The target is the restriction endonuclease type IV Mrr domain-containing protein from *Clostridium perfringens*, possibly only one domain of the full protein. The binder is a nanobody, a single antibody domain whose loops must cover a site of mixed character. A greasy strand calls for nonpolar contact and backbone pairing, while the charged and polar residues around it demand matched partners. Both the structures and the outcomes described here are computed, not measured, and whether any of these designs binds in reality is unknown.

Target sequence: MDDLDDRDFEIFCAEVFKKQGFKVFLTQETGDYGRDLIINDNIYVECKKFDENNSVGRPILQKLLGAMDMFNIEKGIVITTGKYSNTAKEAAKMSGKLILWDSKDLFKFLMADKKKAQKMIYR

Starting nanobody sequence: QVQLQESGGGLVQAGSSLRLACAATGSIDEIYQMGWYRQAPGKQRGMVAIIRSDGITKYADSVKGRFTISRDNAKNTVYLQMNSLKPEDTATYYCHAIERIYSPTIDTVRAYWGQGTQVTVSS

A model of the two together, with the target as the first chain:
Amino acid sequence: MDDLDDRDFEIFCAEVFKKQGFKVFLTQETGDYGRDLIINDNIYVECKKFDENNSVGRPILQKLLGAMDMFNIEKGIVITTGKYSNTAKEAAKMSGKLILWDSKDLFKFLMADKKKAQKMIYR
Amino acid sequence: QVQLQESGGGLVQAGSSLRLACAATGSIDEIYQMGWYRQAPGKQRGMVAIIRSDGITKYADSVKGRFTISRDNAKNTVYLQMNSLKPEDTATYYCHAIERIYSPTIDTVRAYWGQGTQVTVSS
């Protein structure tokens, strides 16, 4: 995990979703969009590689919610190797649209059988 | 790369109709979704209408029943028929398209914006 650059982490996450049987598109980075994943045409996923000491903050989640609107997607997942600030957790809860995963969640998803993996996404 | 060319804007009286068109040209794999967004001065850009390649549409509440989006998939062209225009419809109207790009390594999506066309509705 720590040996991957940011581009490699996004591709790794894409391959994990593909392994679990999801259809995956990678968004191309533009001025308004980061390089994110769209799975099964209805879930928007942002993969954020951070050092263990760094946190995903509210501005990242607000930008993500905006990108979801432009793709007409109502459900999002954030996956980070870092942590989430309290304000980010609050913003995700208030949105009702976001699931927050850390590296433990990603590992659990990778190791799950496809039935379990489906439940982790659609619960 | 995809280029979006808008046409059909102008100055009209309240109650009039306009028809906007937007053609996607260039090196195109698949245009999954096209649509229209608008931005009035001092406001954020908002969705007006979108149409998917399978014909599924979505409209902003403020334009339902007055605006109709349609699409010619063979020409990669989207149209917005705007009837019963009101002064509050005054805005710059932007064409938006989402392209799917298939690759042996990883499939991607890319979003494109037109340069915008002005619609002005006088009372």

Numbering is sequential along each chain. In the starting model, the binder's third loop (CDR3) lies along target strand residues Phe25, Leu26 and Thr27. Binder Asp107 and Val109 pair with this strand through their backbones, and Val109 also packs against Phe25, Thr27 and Phe71. Around this core, binder Arg100 forms a salt bridge with target Asp41 despite the nearby like charge of Lys23, and binder Arg110 hydrogen-bonds to target Gln28. At the periphery, binder Ile50 and Lys58 meet target Asn72, and binder Ile98 covers target Phe71. This design is the first baseline. Each round applies its edits to the current baseline.

### Round 1: Y32E, I98L and T108N

The combination of Y32E, I98L and T108N likely disfavors complex formation, and by a large margin. The baseline stays. In it, binder Tyr32 sits at the margin of target Asp41, Ile98 packs on Phe71, and Thr108 packs on Leu26 and Gln28 while hydrogen-bonding to Gln28. The prediction settles on no reliable placement for the variant, so its new contacts cannot be read. One plausible contributor is Glu32, which brings a negative charge towards the acidic Asp41.

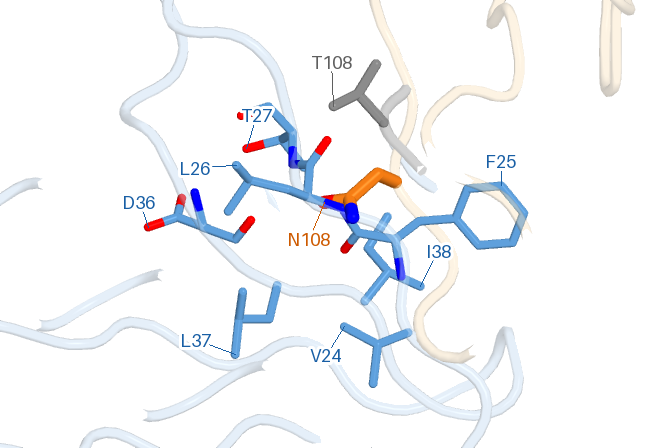
Close-up of T108N laid onto the earlier design's pose, with the old side chain in gray, the new one in orange and target residues, including Leu26 and Thr27, in blue. Only one of the repeated predictions is pictured each time, with dashes for its possible hydrogen bonds; some don't hold up in repeat predictions, and the text doesn't count them.

### Round 2: I50L, D107Y and R110Y

With I50L, D107Y and R110Y applied, binding to the target is presumably much reduced, and the baseline is retained. Binder Ile50 packs on target Asn72. Asp107 touches Phe25 and pairs with Leu26 through its backbone, while Arg110 packs on and hydrogen-bonds to Gln28. None of these contacts can be traced in the variant, whose position is uncertain. The bulky ring of Tyr107 may crowd a place occupied by a much smaller acid, but the three edits are not separated.

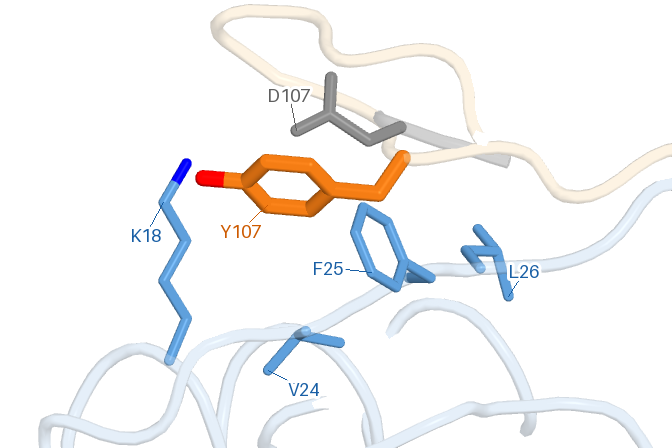
Close-up of D107Y beside target residues Lys18, Val24, Phe25 and Leu26.

### Round 3: Y32F, R52Q and A111D

Computationally, the binder carrying Y32F, R52Q and A111D binds favorably compared with the running best, and becomes the new baseline. Neither Phe32 nor Gln52 makes a steady contact with the target. At position 111, Ala packs on target Tyr33, whereas Asp forms a salt bridge with target Arg35. This pairing of opposite charges may help. The interface also shifts: binder Tyr37 and His96 now pack on Phe71 and Arg45 on Met70, while Ile50 and Lys58 lose Asn72 and Ile98 loses Phe71. The gain therefore belongs to the combination.

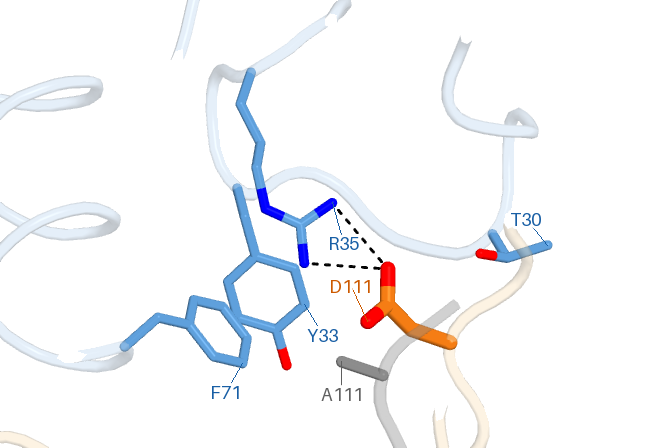
Close-up of A111D beside target residues Thr30, Tyr33, Arg35 and Phe71.

### Round 4: R100S, I106M and D111T

Once the R100S, I106M and D111T variant is adopted, the binder is predicted to bind the target far more loosely, so the baseline does not change. There, Arg100 bridges to target Asp41, Asp111 bridges to target Arg35, and Ile106 packs against Ala14, Glu15 and Leu26. The variant has no dependable modelled position. Ser and Thr carry no charge, so losing both salt bridges at once may contribute, although the effect of I106M cannot be separated.

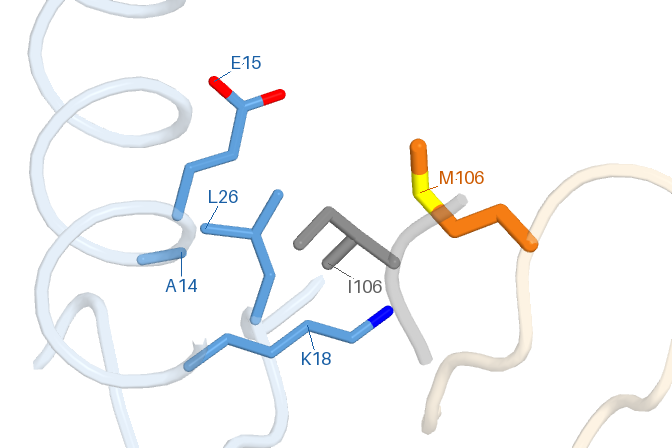
Close-up of I106M laid onto the earlier design's pose, beside target residues Ala14, Glu15, Lys18 and Leu26.

### Round 5: H96M, R100N and R110Y

Together, H96M, R100N and R110Y make predicted binding much weaker, and the baseline remains in place. Binder His96 packs on target Phe71, Arg100 touches Phe25 and bridges to Asp41, and Arg110 packs on Gln28. What replaces these contacts is unclear, because the model does not place the variant convincingly. Met could still offer nonpolar contact to Phe71, and the known contacts do not single out a cause.

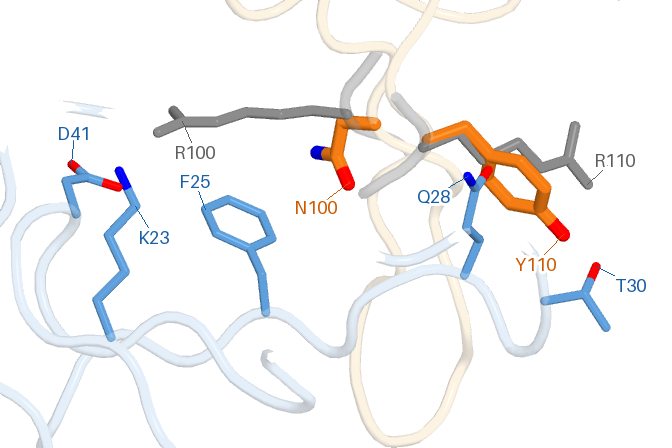
Close-up of R100N and R110Y beside target residues Lys23, Phe25, Gln28, Thr30 and Asp41.

### Round 6: H96V, V109A and D111Q

The set H96V, V109A and D111Q likely disfavors complex formation, though without the collapse of a far worse result. The baseline is kept. Val96 loses His96's contact with target Phe71, perhaps because its side chain is smaller. Ala109 keeps the backbone bonds to Leu26 and Gln28 but gives up packing on Phe25 and Thr27. Gln111 exchanges the salt bridge with Arg35 for a hydrogen bond and also packs on Tyr33. Elsewhere, binder Lys58 regains Asn72 and Ile98 regains Phe71, while Tyr37 and Trp113 lose Phe71 and Arg45 loses Met70.

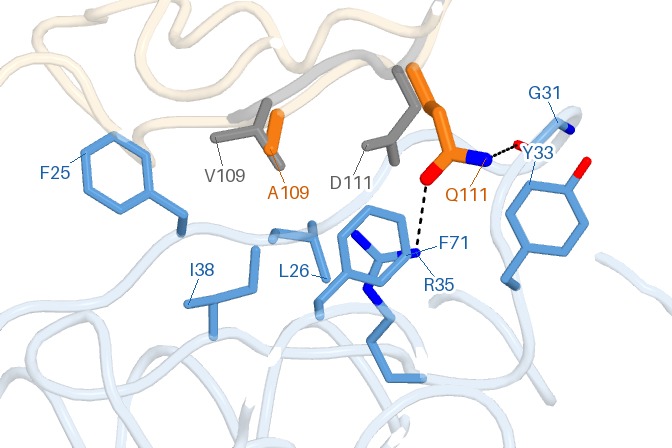
Close-up of V109A and D111Q beside target residues including Phe25, Leu26, Tyr33 and Arg35.

### Round 7: E30D, I101F and D111T

With E30D, I101F and D111T applied, binding to the target is presumably enhanced, and this variant replaces the baseline. Position 30 has no steady target contact before or after. Ile101 only grazes target Gln28, whereas Phe101 packs on it, possibly because its side chain is larger. Thr111 gives up the salt bridge with Arg35 and lies only marginally near Asp32 and Arg35. Binder Pro104 gains a hydrogen bond from its backbone to Lys18, and Arg45 loses Met70. The improvement accompanies all three edits, so it does not show that Thr111 alone is superior to Asp111.

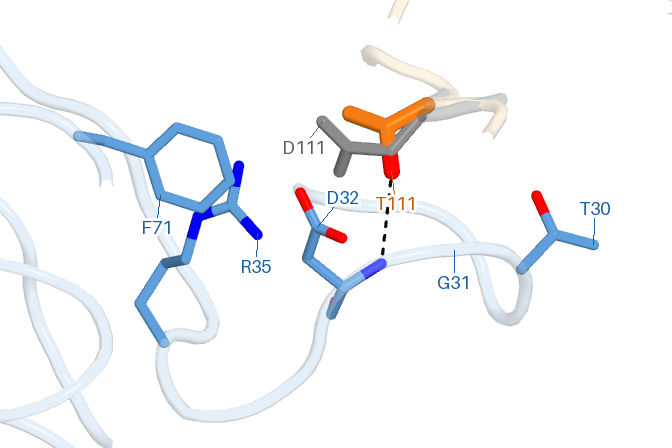
Close-up of D111T beside target residues Thr30, Gly31, Asp32, Arg35 and Phe71.

### Round 8: H96Q, R100N and T105N

Computationally, the binder carrying H96Q, R100N and T105N binds very unfavorably compared with the running best, which is left unchanged. In that baseline, His96 packs on target Phe71, Arg100 reaches Phe25 and Asp41, and the backbone of Thr105 hydrogen-bonds to Lys18. The variant's placement is too uncertain to reveal its contacts. Gln96 lacks an aromatic ring to set against Phe71, which may be part of the loss.

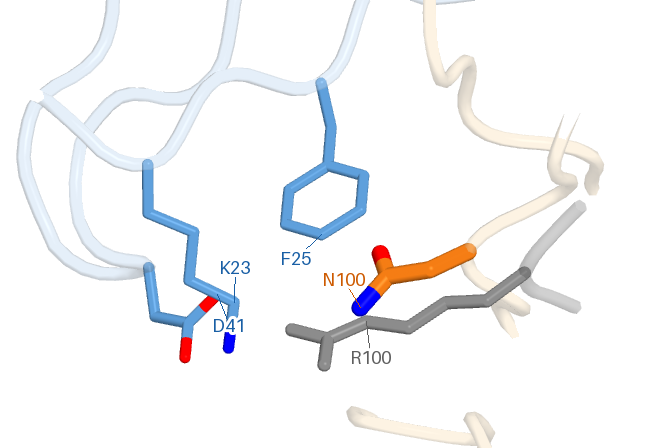
Close-up of R100N beside target residues Lys23, Phe25 and Asp41.

### Round 9: R100V, V109A and R110K

Once the R100V, V109A and R110K variant is adopted, the binder is predicted to bind the target about as before. With no clear gain, the baseline is not replaced. Val100 keeps the packing on target Phe25 but loses the salt bridge with Asp41. It also removes a positive charge from beside Lys23, so the two effects may offset each other. Ala109 retains Phe25 and both backbone partners but not Thr27, and Lys110 lies only loosely near Gln28 and Glu29. Binder Phe32 gains Asp41, while Met47 packs on Asn72 and pairs with Met70 through its backbone.

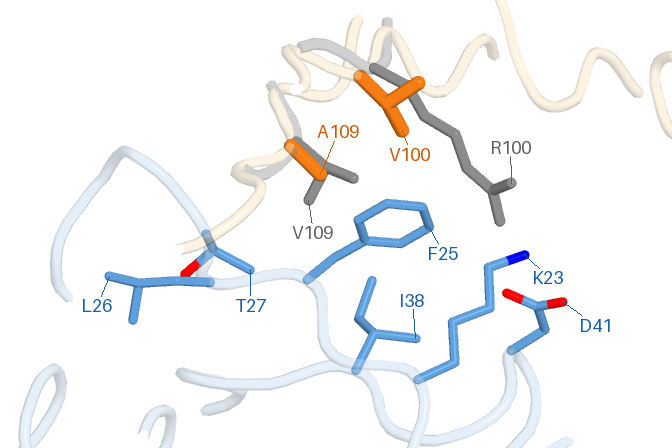
Close-up of V109A and R100V beside target residues including Lys23, Phe25, Thr27 and Asp41.

### Round 10: Y102F, D107E and T111S

The edits Y102F, D107E and T111S make predicted binding weaker, and the baseline stands. Phe102 loses Tyr102's contact with target Phe25. Glu107 preserves the packing on Phe25 and the backbone pairing with Leu26, and Ser111 remains as marginal as Thr111. Binder Phe32 gains Phe25, and Met47 gains Met70 and Asn72, but Tyr37 loses Met70, Arg100 loses Asp41 and Thr108 loses Leu26. Since Phe is also aromatic, the loss at 102 may reflect this wider shift rather than unsuitable ring chemistry.

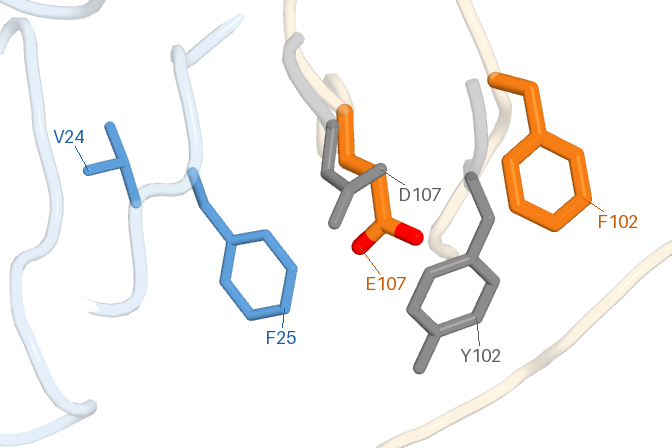
Close-up of D107E and Y102F beside target residues Val24 and Phe25.

### Round 11: K58L, D107E and V109E

The combination K58L, D107E and V109E likely disfavors complex formation strongly, leaving the baseline as it is. Binder Lys58 is only marginally near target Asn72, Asp107 pairs with Leu26, and Val109 packs on Phe25 and Thr27 while pairing with Leu26 and Gln28. No trustworthy arrangement emerges for the variant. A charged Glu109 probably suits the nonpolar surface of Phe25 poorly.

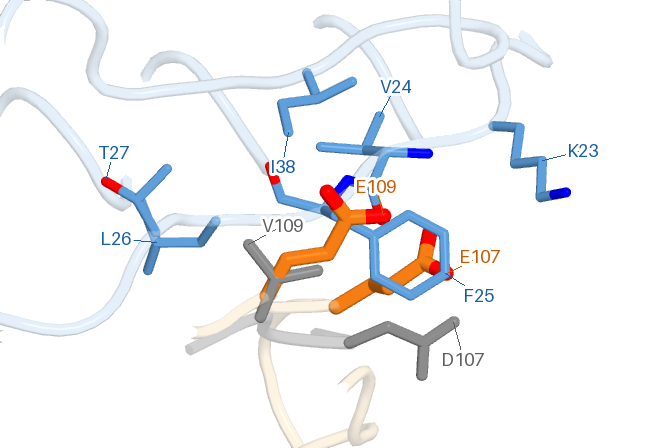
Close-up of V109E and D107E laid onto the earlier design's pose, beside target residues including Phe25, Leu26 and Thr27.

### Round 12: Y102N, I106H and T108G

With Y102N, I106H and T108G applied, binding to the target is presumably much reduced, and the baseline carries forward. Tyr102 packs on target Phe25, Ile106 on Ala14, Glu15 and Leu26, and Thr108 on Leu26 and Gln28, with a hydrogen bond to Gln28. The variant's own contacts remain unresolved. His106 is more polar than Ile and may be less suited to Ala14 and Leu26.

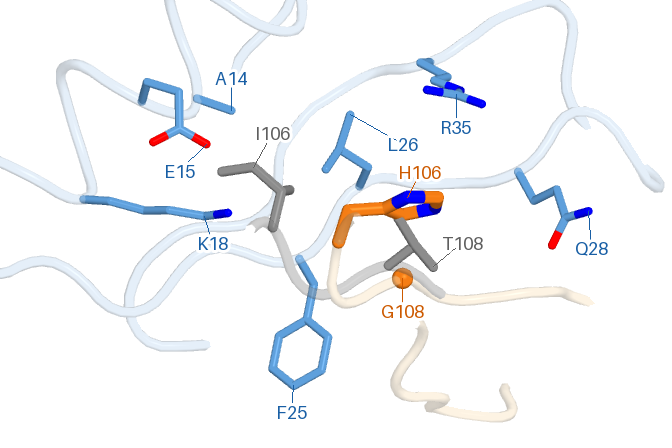
Close-up of I106H and T108G beside target residues including Ala14, Glu15, Leu26 and Gln28.

### Round 13: Y102L, V109N and T111S

Computationally, the binder carrying Y102L, V109N and T111S binds far less favorably than the running best, so the baseline persists. It has Tyr102 and Val109 packed on target Phe25, Val109 also touching Thr27, and Thr111 near Asp32 and Arg35. The variant cannot be positioned with confidence. Polar Asn109 is probably a poorer match for Phe25 than Val, but Y102L may also contribute.

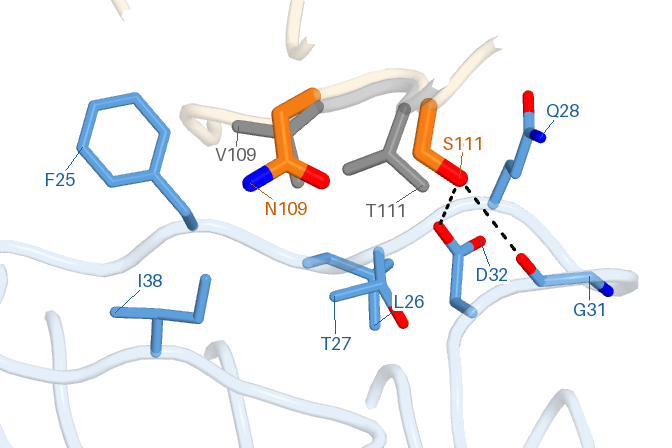
Close-up of V109N and T111S beside target residues including Phe25, Thr27, Gln28 and Asp32.

### Round 14: F101L, I106L and V109P

Once the F101L, I106L and V109P variant is adopted, the binder is predicted to bind the target much more loosely. The baseline is again retained. Phe101 packs on target Gln28, Ile106 on Ala14, Glu15 and Leu26, and Val109 joins its packing to backbone bonds with Leu26 and Gln28. The variant yields no clear docked arrangement. Proline has one fewer backbone hydrogen-bonding group, so V109P may disrupt the strand pairing.

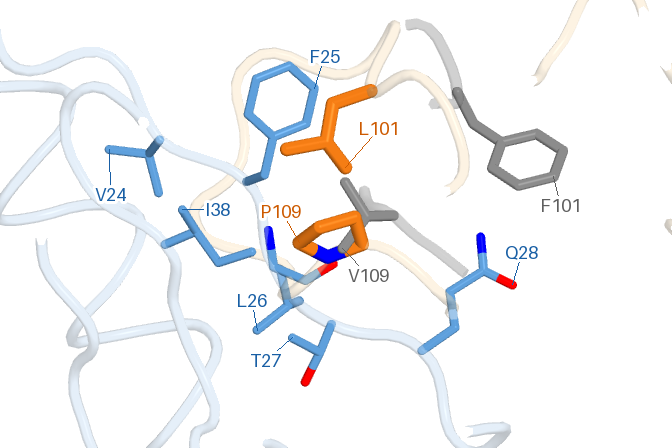
Close-up of V109P and F101L laid onto the earlier design's pose, beside target residues including Phe25, Leu26 and Gln28.

### Round 15: K58F, T108D and R110L

The edits K58F, T108D and R110L make predicted binding much weaker, and the baseline is unaltered. Lys58 is marginal to target Asn72, whereas Thr108 and Arg110 both pack on and hydrogen-bond to Gln28, with Thr108 also covering Leu26. The model leaves the variant's location open. Asp108 would place a charge near nonpolar Leu26, a possible source of the loss.

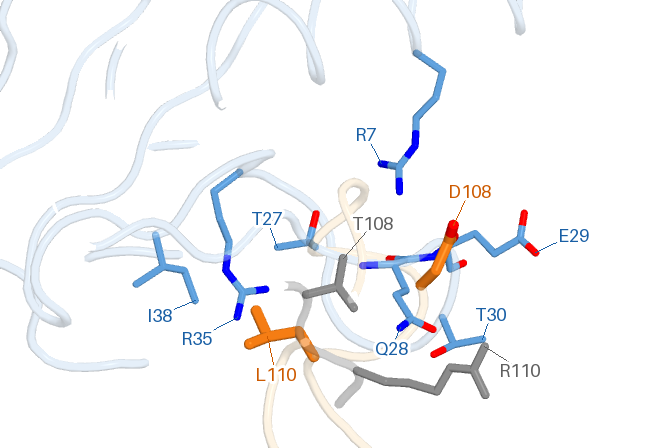
Close-up of T108D and R110L laid onto the earlier design's pose, beside target residues including Thr27, Gln28 and Glu29.

### Round 16: R100G, T105Y and R110S

The combination R100G, T105Y and R110S likely disfavors complex formation by a large margin, and the baseline is kept. Arg100 packs on target Phe25 and bridges to Asp41, Thr105 hydrogen-bonds to Lys18 through its backbone, and Arg110 packs on and bonds to Gln28. How the variant would sit is unresolved. Tyr105 is much larger than Thr and may not be accommodated, but the other two edits could matter as much.

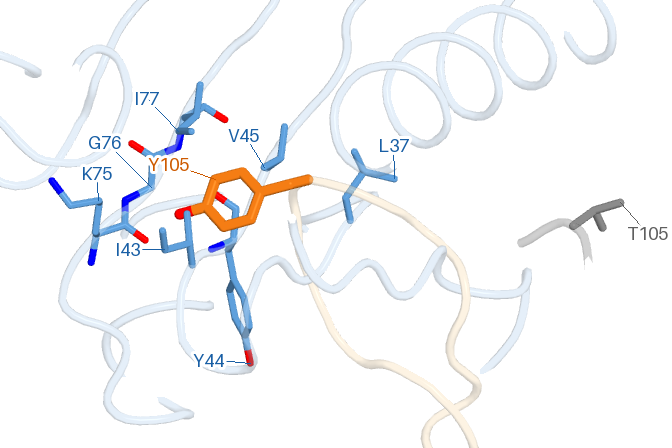
Close-up of T105Y laid onto the earlier design's pose, beside target residues including Leu37, Ile43, Tyr44 and Lys75.

### The final design and what the site wants

The best design overall is the baseline set in Round 7. It carries E30D, Y32F, R52Q, I101F and A111T relative to the start, is predicted to bind far better, and has a modelled interface of moderate confidence.

Final nanobody sequence: QVQLQESGGGLVQAGSSLRLACAATGSIDDIFQMGWYRQAPGKQRGMVAIIQSDGITKYADSVKGRFTISRDNAKNTVYLQMNSLKPEDTATYYCHAIERFYSPTIDTVRTYWGQGTQVTVSS

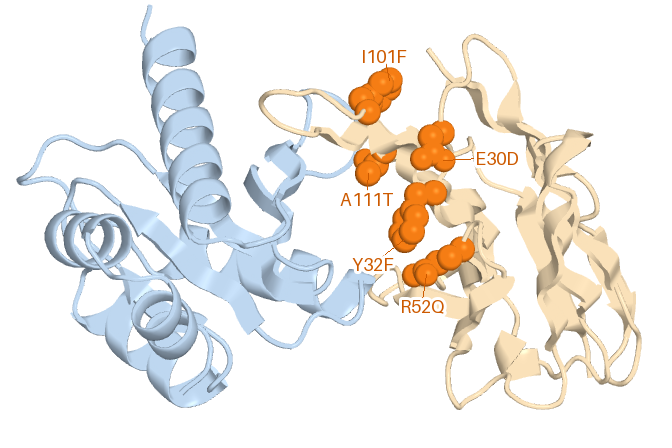
The whole final complex, with the target in pale blue, the binder in pale orange and the side chains that differ from the start as orange spheres.

The predictions favor a binder whose CDR3 pairs with the target strand at Leu26 and Gln28 through the backbones of positions 107 and 109. At 109, a small nonpolar side chain fits best: Val is retained and Ala is tolerated in one combination, while Glu, Asn and Pro appear only in far worse ones. Ile106 is worth keeping against Ala14 and Leu26, since Met, His and Leu all occur in failed combinations, though never alone.

Around this core, the predictions favor Tyr102 against Phe25, His96 against Phe71, Phe101 against Gln28 and Thr108 beside Leu26 and Gln28. Arg100 can pair with Asp41, but Round 9 suggests that this salt bridge is not indispensable. The same round tolerates Lys at 110, whereas Tyr, Leu and Ser there accompany large losses. Position 111 is more permissive: Asp and Thr both occur in improved designs, so a salt bridge with Arg35 is useful but not required.

The main things to avoid are charge, polarity or proline at 109, and several simultaneous changes among the CDR3 contact residues. Because the edits arrive in threes, these preferences remain provisional until each is tested singly.